Student: The target is the putative L,D-transpeptidase YkuD from Bacillota, with this sequence: MYLSPYIYSFLPLLRSPASYSITINVAARQLTLFKDGKVFKSYPVAVGKPSTPTPRGNFTIINKAVNPGGPFGARWLGLSKKGYGIHGTNNPSSIGKAVSNGCIRLHNPNVIELYNLVPIGTPVRIV

The starting minibinder is: QSREQRKQVAENFFQNYMRSAGIKTREFAEAMRAGDLAGAREAFRQSEENKRTARKYFLRWLQLN

A model of the two together, with the target as the first chain:
């Protein structure tokens, strides 16, 4: 039995890994994770104070760490904007508020899940 | 986690803590202008703590280079 010529045109799609992207809506204090272009998960976040705002723009995740500790909580996902990251927290009451020095905070279980799902290079749009 | 990734994390933390120290130094100056001595003392303490932590990550970055 011969493979159809048309099946070769689908092989790259069938073998492609999941494509993730992150959108952070600062006004809504919400992080949305997209998987293959569709909303997959949504998390409440803390964002920067008005005087120390979370930067807007298009970034990527450039580094990751387990148990960075202290105010960074359980996980760190560093952004291509130097000195900024998506991380956990040791102050869970801050989640949902505009209170950070510019980083994006998640509850520790949520940042652990995000860390496990997204690779280095994942696009991060902050609006 | 690769050596390059660990270097980038250390640099990112260094820059984060240095930026936080600068924010607290500005808050110190503002509190002094307002006559808020208790606020000034706390902002200074936090600025110095951030600088000490930044130094730790700078030294880690050096060790990885």
């Amino acid at each position: 039995m011969y493979l159809s010529p048309y099946i070769y045109s689908f092989l790259p799609l069938l073998r492609s890994p999941a494509s993730y992207s992150i959108t952070i809506n600062v006004a809504a204090r919400q992080l949305t994770l997209f998987k293959d272009g569709k909303v997959f998960k949504s998390y409440p976040v803390a964002v920067g104070k008005p005087s120390t705002p979370t930067p807007r723009g298009n970034f990527t995740i450039i580094n990751k760490a387990v148990n960075p500790g202290g105010p960074f909580g359980a996980r760190w996902l560093g952004l291509s904007k130097k000195g900024y990251g998506i991380h956990g927290t040791n102050n869970p009451s801050s989640i949902g508020k505009a209170v950070s020095n510019g980083c994006i905070r998640l509850h520790n279980p949520n940042v652990i899940e995000l860390y496990n799902l997204v690779p280095i290079g994942t696009p991060v749009r902050i609006v | 986690q690769s050596r390059e990734q660990r270097k980038q994390v250390a640099e990112n933390f260094f820059q984060n803590y240095m930026r936080s120290a600068g924010i607290k130094t500005r808050e110190f100056a503002e509190a002094m202008r307002a006559g808020d001595l208790a606020g000034a003392r706390e902002a200074f303490r936090q600025s110095e703590e951030n600088k000490r932590t930044a130094r730790k990550y700078f030294l880690r970055w050096l060790q990885l280079n």

All structures and effects on binding here are a prediction model's presumably reasonable guesses, not measurements.

What happens with the binder substitution Ile23Ser?

Tutor: Ile23, in the binder's first helix, rests against the target's Thr52 and Asn101. Serine is predicted to weaken binding, so the starting design remains the incumbent. Ser23 only grazes target Lys49 and Thr52. Binder Asn16 gains hydrogen bonds to target Asn101, but these apparently cannot make up for the lost nonpolar packing.

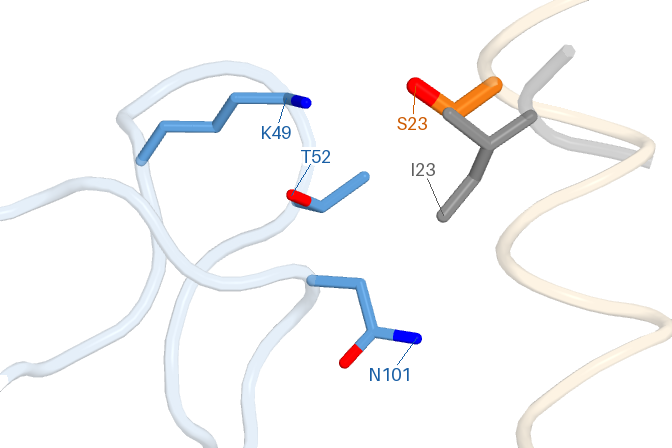
Ile23Ser is shown with the old side chain in gray, the new one in orange, and target Lys49, Thr52 and Asn101 in blue. Dashes in these pictures mark polar contacts in a single prediction; the text counts only contacts that most of the models share.

Student: What about Asn16Asp?

Tutor: Asn16, on the same helix, touches target Phe72 and Gly83 and hydrogen-bonds to the Gly83 backbone. The mutant is predicted to destabilize the complex severely. It cannot be placed on the target with confidence. Aspartate lacks the amide's hydrogen-bond donor and adds a charge that may be costly to bury.

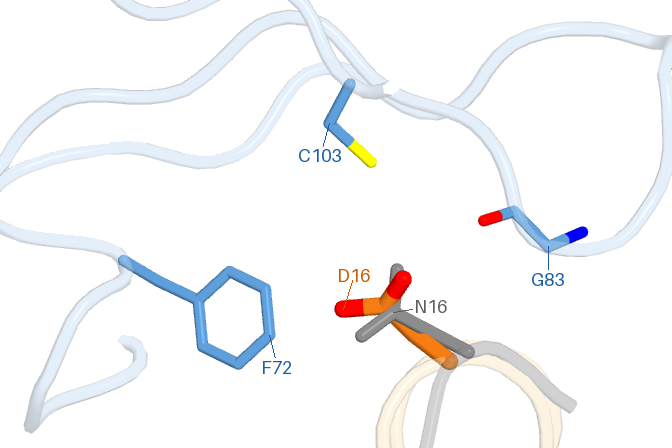
Asn16Asp is shown with target Phe72, Gly83 and Cys103.

Student: And Tyr17Arg?

Tutor: Tyr17 lies against target Phe72. Predicted binding is far weaker with arginine. No reliable bound arrangement emerges, but a flexible, charged chain is plausibly a poor replacement for a ring beside phenylalanine.

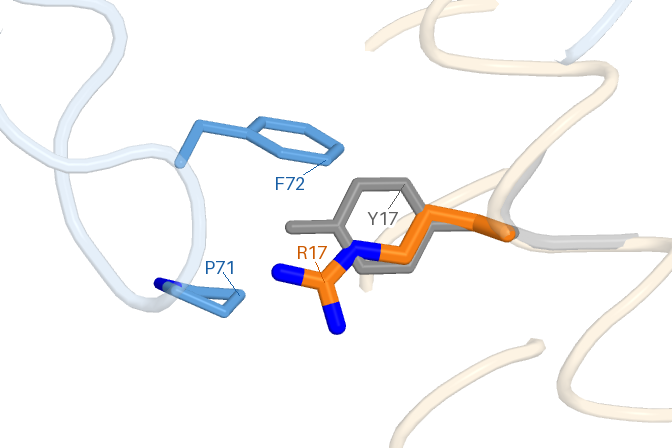
Tyr17Arg is laid onto the earlier design's pose, beside target Pro71 and Phe72.

Student: How does Gln15Tyr fare?

Tutor: Gln15, also in the first helix, contacts target Lys82. Tyrosine is predicted to strengthen binding greatly, and this mutant becomes the incumbent. Tyr15 meets the same lysine, probably offering its hydrocarbon stretch a broader, more rigid surface. Elsewhere, binder Gln5 gains a hydrogen bond to the backbone of target Ile62, and binder Tyr17 reaches target Pro71.

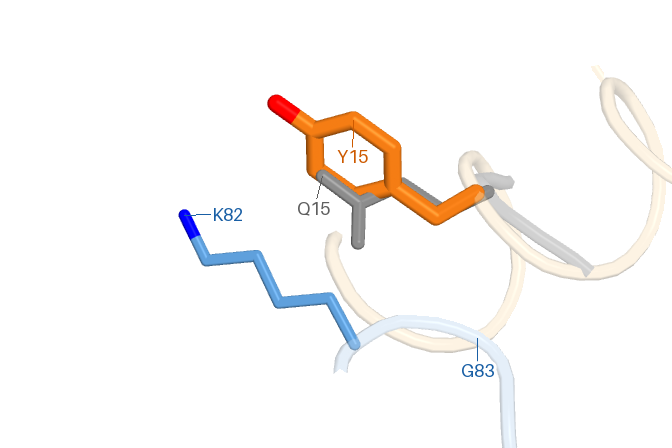
Gln15Tyr appears beside target Lys82 and Gly83.

Student: What if Asn16Tyr and Gln63Arg come together?

Tutor: Asn16 still touches target Phe72 and bonds to the Gly83 backbone, while Gln63, in the binder's second helix, has no lasting target contact. The pair is predicted to stabilize the complex, and both are carried forward. Tyr16 gives up that hydrogen bond but spreads across target Pro71, Phe72, Gly83, Asn101 and Cys103, while binder Tyr17 leaves Pro71. Arg63 finds no steady partner, so the wider packing is the likelier cause, though neither substitution is tested alone.

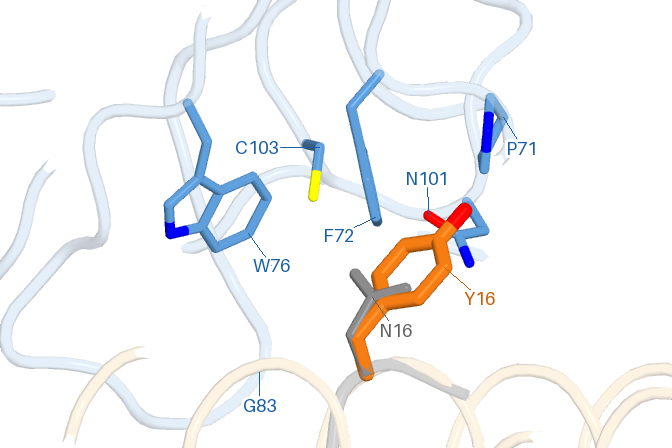
Asn16Tyr is shown among target Pro71, Phe72, Trp76, Gly83, Asn101 and Cys103.

Student: What does Gln8Ser do?

Tutor: Gln8, early in the first helix, leans on target Asn63. Serine strengthens predicted binding and joins the incumbent. It keeps that contact and hydrogen-bonds to Asn63 through both backbone and side chain, perhaps because a short polar residue fits that distance well. Binder Glu11 also settles against target Lys82, and binder Arg19 adds a hydrogen bond to target Asn101.

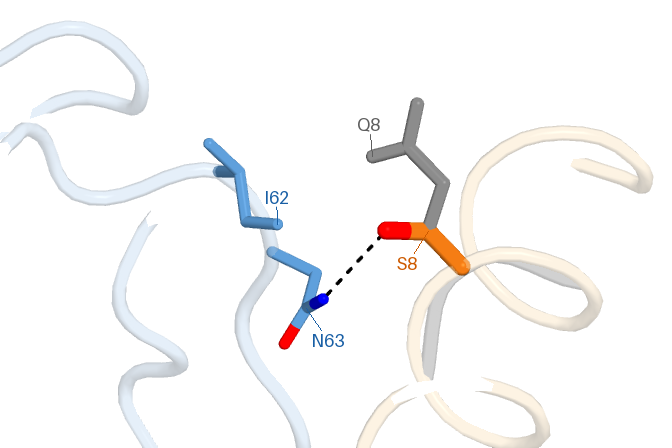
Gln8Ser is drawn with target Ile62 and Asn63.

Student: How about Ser8Lys with Tyr16Ile?

Tutor: Ser8 holds target Asn63, and Tyr16 covers the patch around target Phe72. Together the substitutions are predicted to weaken binding sharply. Lys8 touches Asn63 without the hydrogen bonds. Ile16 contacts target Phe72, Trp76 and Gly83 but no longer reaches Pro71, Asn101 or Cys103. Either loss could matter, and their shares cannot be separated.

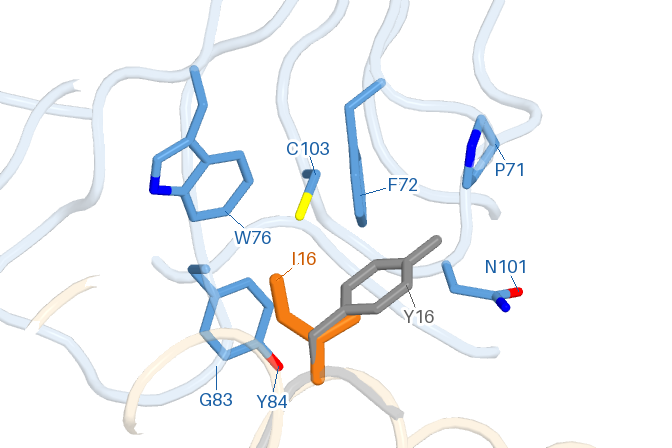
Tyr16Ile appears with target residues including Pro71, Phe72, Trp76 and Cys103.

Student: And Asn65Gln?

Tutor: Asn65 ends the binder, in a loop with no persistent target contact. Predicted binding is essentially unchanged, so the incumbent stays. Glutamine has no steady partner either, which probably explains it.

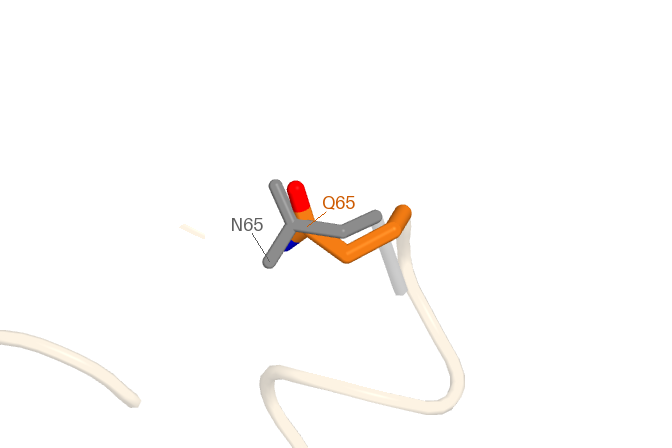
Asn65Gln is shown with no target residue near enough to draw.

Student: What comes of Asn12Met?

Tutor: Asn12, in the first helix, sits against target Trp76 and hydrogen-bonds to the backbones of Leu79 and Gly83. The modelled complex is about as stable with methionine, which is not adopted. Met12 lies against target Ile62, Trp76, Gly78, Lys82 and Gly83, so added packing may offset the lost hydrogen bonds.

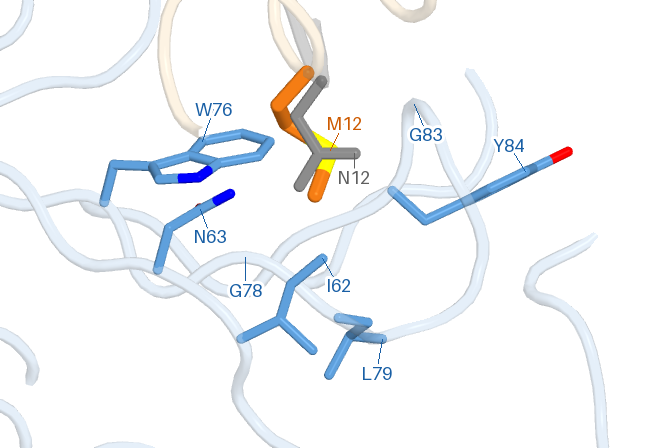
Asn12Met is shown with target residues including Ile62, Trp76, Gly78 and Gly83.

Student: What about its neighbor, with Phe13Ile?

Tutor: Phe13 touches target Pro68, Phe72 and Trp76. Isoleucine makes little difference to predicted binding, and the incumbent keeps phenylalanine. Ile13 loses Pro68 but still meets both aromatic residues, suggesting that a smaller hydrophobic side chain suffices.

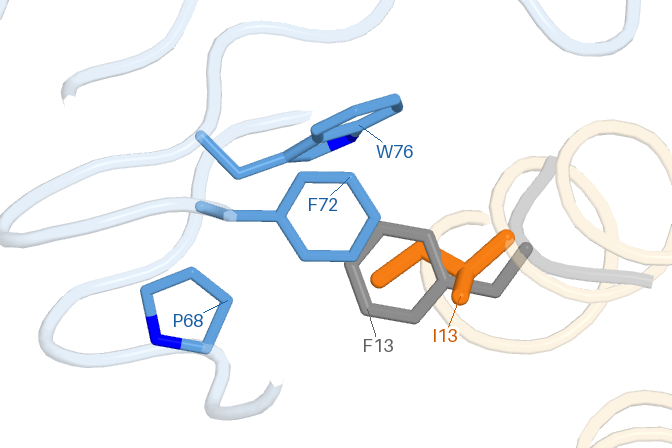
Phe13Ile is drawn beside target Pro68, Phe72 and Trp76.

Student: How do Tyr17Pro and Ile23Pro behave together?

Tutor: Tyr17 contacts target Phe72, and Ile23 contacts target Thr52 and Asn101. This mutant is predicted to destabilize the complex greatly, and its placement is uncertain. Proline lacks the backbone hydrogen-bond donor a helix needs, so the pair may distort the binding helix as well as remove useful side chains.

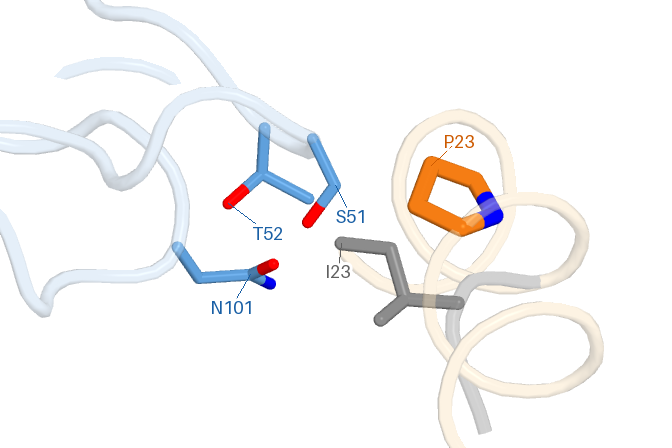
Ile23Pro is shown with target Ser51, Thr52 and Asn101.

Student: And Gln5Glu with Phe13Leu?

Tutor: Gln5, near the start of the first helix, hydrogen-bonds to the backbones of target Ile62 and Lys64 and touches Asn63 and Ile120. Phe13 meets target Pro68, Phe72 and Trp76. Binding is predicted to stay much the same, and neither substitution is kept. Glu5 loses only the Ile62 bond, and Leu13 only Pro68, so enough of each role seems to survive.

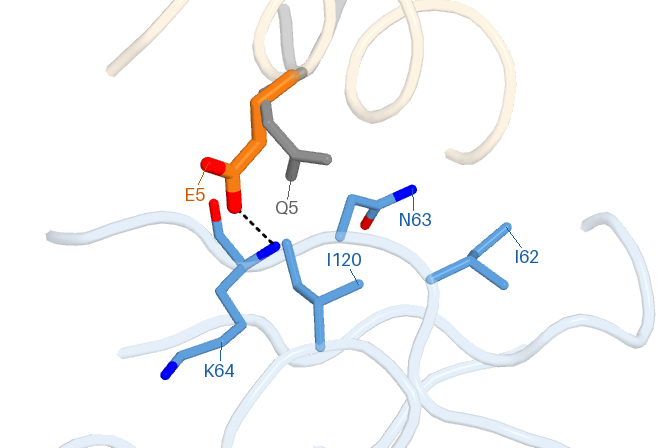
Gln5Glu appears with target Ile62, Asn63, Lys64 and Ile120.

Student: What does Phe13Leu do alone?

Tutor: It replaces the same ring against target Pro68, Phe72 and Trp76. Predicted stability holds level, and the incumbent stands. Like isoleucine, leucine keeps Phe72 and Trp76, supporting the idea that this position needs no aromatic ring.

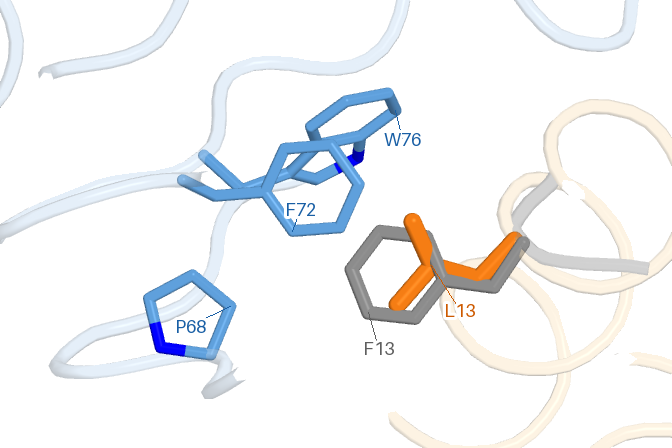
Phe13Leu is shown beside target Pro68, Phe72 and Trp76.

Student: How does Tyr15Trp compare?

Tutor: Tyr15 lies along target Lys82. Tryptophan is expected to bind about equally well, so tyrosine stays. Trp15 rests on that lysine too, which fits the idea that a broad aromatic face is what glutamine lacks here.

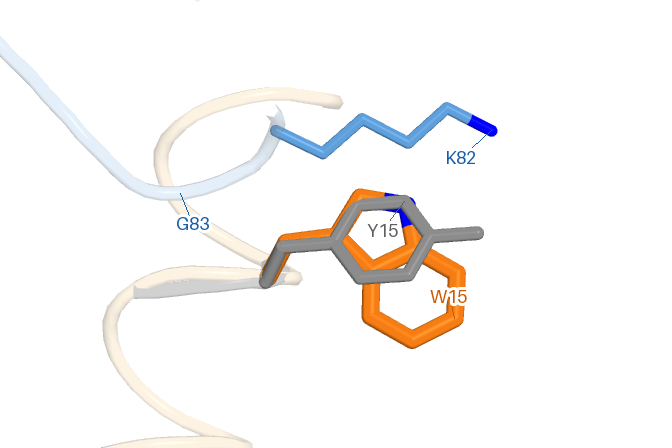
Tyr15Trp is drawn with target Lys82 and Gly83.

Student: What about Tyr17Met?

Tutor: Tyr17's only steady partner is target Phe72. Methionine is predicted to weaken binding by a large margin. Met17 makes no lasting contact, and binder Gln5 and Asn12 lose hydrogen bonds to the target backbone. Taken with the arginine mutant, this suggests that the ring helps seat the helix in a way that a flexible chain, even a hydrophobic one, does not.

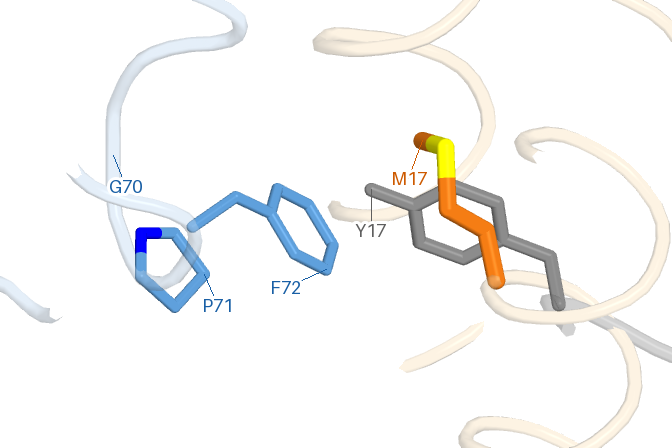
Tyr17Met appears beside target Gly70, Pro71 and Phe72.

Student: And Asn12Arg?

Tutor: Asn12 touches target Trp76 and bonds to the Leu79 and Gly83 backbones. Arginine is predicted to destabilize the complex badly. There is no trustworthy pose to inspect, but since methionine is tolerated, arginine's charge and greater length may be too much for this spot.

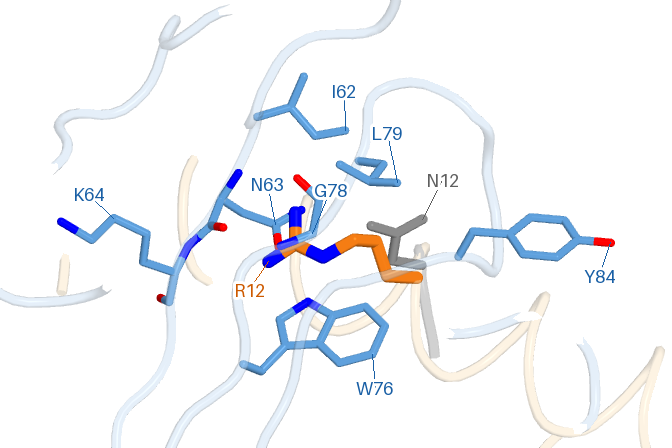
Asn12Arg is laid onto the earlier design's pose, among target residues including Ile62, Trp76, Leu79 and Tyr84.

Student: What happens with Tyr16Ile plus Tyr17Thr?

Tutor: Both tyrosines touch target Phe72, and Tyr16 also reaches Pro71, Gly83, Asn101 and Cys103. The prediction is much weaker binding. Ile16 again covers just Phe72, Trp76 and Gly83, while Thr17 has no stable contact. These short, branched side chains probably cannot span the same surface, though the loss cannot be assigned to either alone.

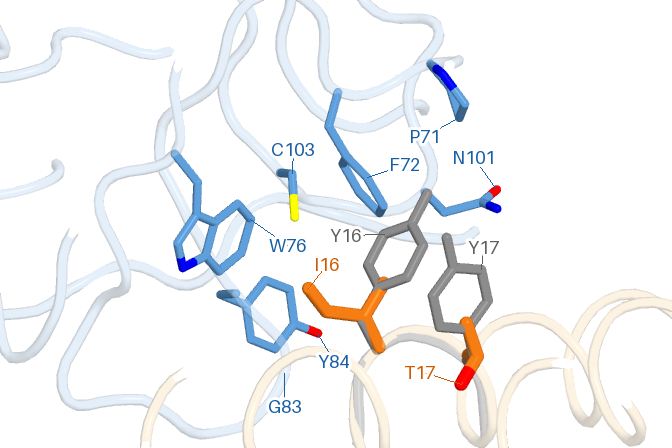
Tyr16Ile and Tyr17Thr are shown with target residues including Pro71, Phe72, Trp76 and Gly83.

Student: How does Glu11Arg turn out?

Tutor: Glu11, in the first helix, lies against target Lys82 and forms a salt bridge with it. Reversing the charge leaves predicted binding about the same, and the incumbent is retained. Arg11 has no steady target partner, so the bridge seems to contribute little, as is common when water competes for the charges.

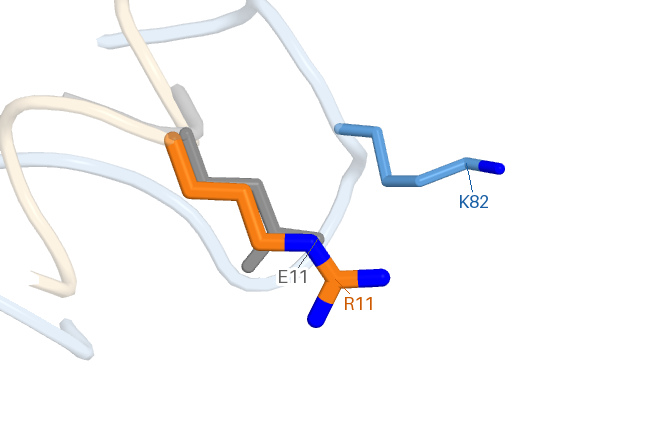
Glu11Arg is drawn beside target Lys82.

Student: And Glu11Asn with Asn12Gln?

Tutor: Glu11 pairs with target Lys82, while Asn12 engages target Trp76, Leu79 and Gly83. No clear change in stability is predicted, so neither is carried forward. Asn11 loses the lysine. Gln12 keeps Trp76 and hydrogen-bonds to target Asn63 and the backbones of Leu79, Lys81 and Tyr84. Binder Arg19, however, loses hydrogen bonds to target Tyr84 and Asn101, so gains and losses may cancel.

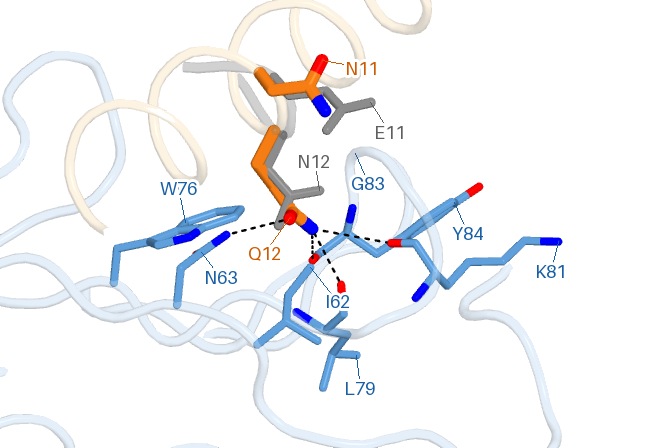
Asn12Gln and Glu11Asn appear with target residues including Asn63, Trp76, Leu79, Lys81 and Tyr84.

Student: Which design is best overall?

Tutor: The incumbent carrying Gln8Ser, Gln15Tyr, Asn16Tyr and Gln63Arg, which has a confidently modelled interface and is predicted to bind far more strongly than the start. Its sequence is: QSREQRKSVAENFFYYYMRSAGIKTREFAEAMRAGDLAGAREAFRQSEENKRTARKYFLRWLRLN

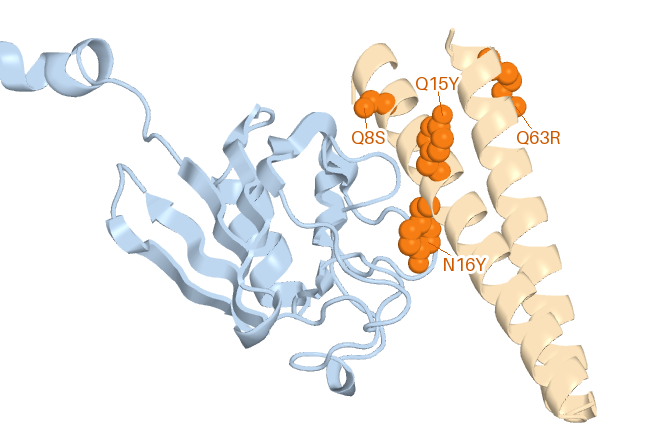
The whole final complex shows the target in pale blue and the binder in pale orange, with side chains that differ from the start as orange spheres.

Student: So what does this target want from a binder?

Tutor: The predictions favor an interface carried by the first helix, with aromatic residues at its center. That means tyrosine or tryptophan at binder position 15 against target Lys82, tyrosine at 17 against target Phe72, and probably tyrosine at 16, reaching from target Pro71 to Cys103. They also favor a small hydrogen-bonding serine at binder position 8 beside target Asn63, and isoleucine over serine at 23 beside target Thr52 and Asn101.

Other binder positions allow more choice. Position 13 accepts phenylalanine, leucine or isoleucine, position 12 accepts uncharged asparagine, methionine or glutamine, and the salt bridge at 11 appears optional. The predictions disfavor arginine at 12, aspartate at 16 and losing the ring at 17. On the evidence of paired substitutions only, they also argue against isoleucine at 16, possibly lysine at 8, and prolines within the binding helix.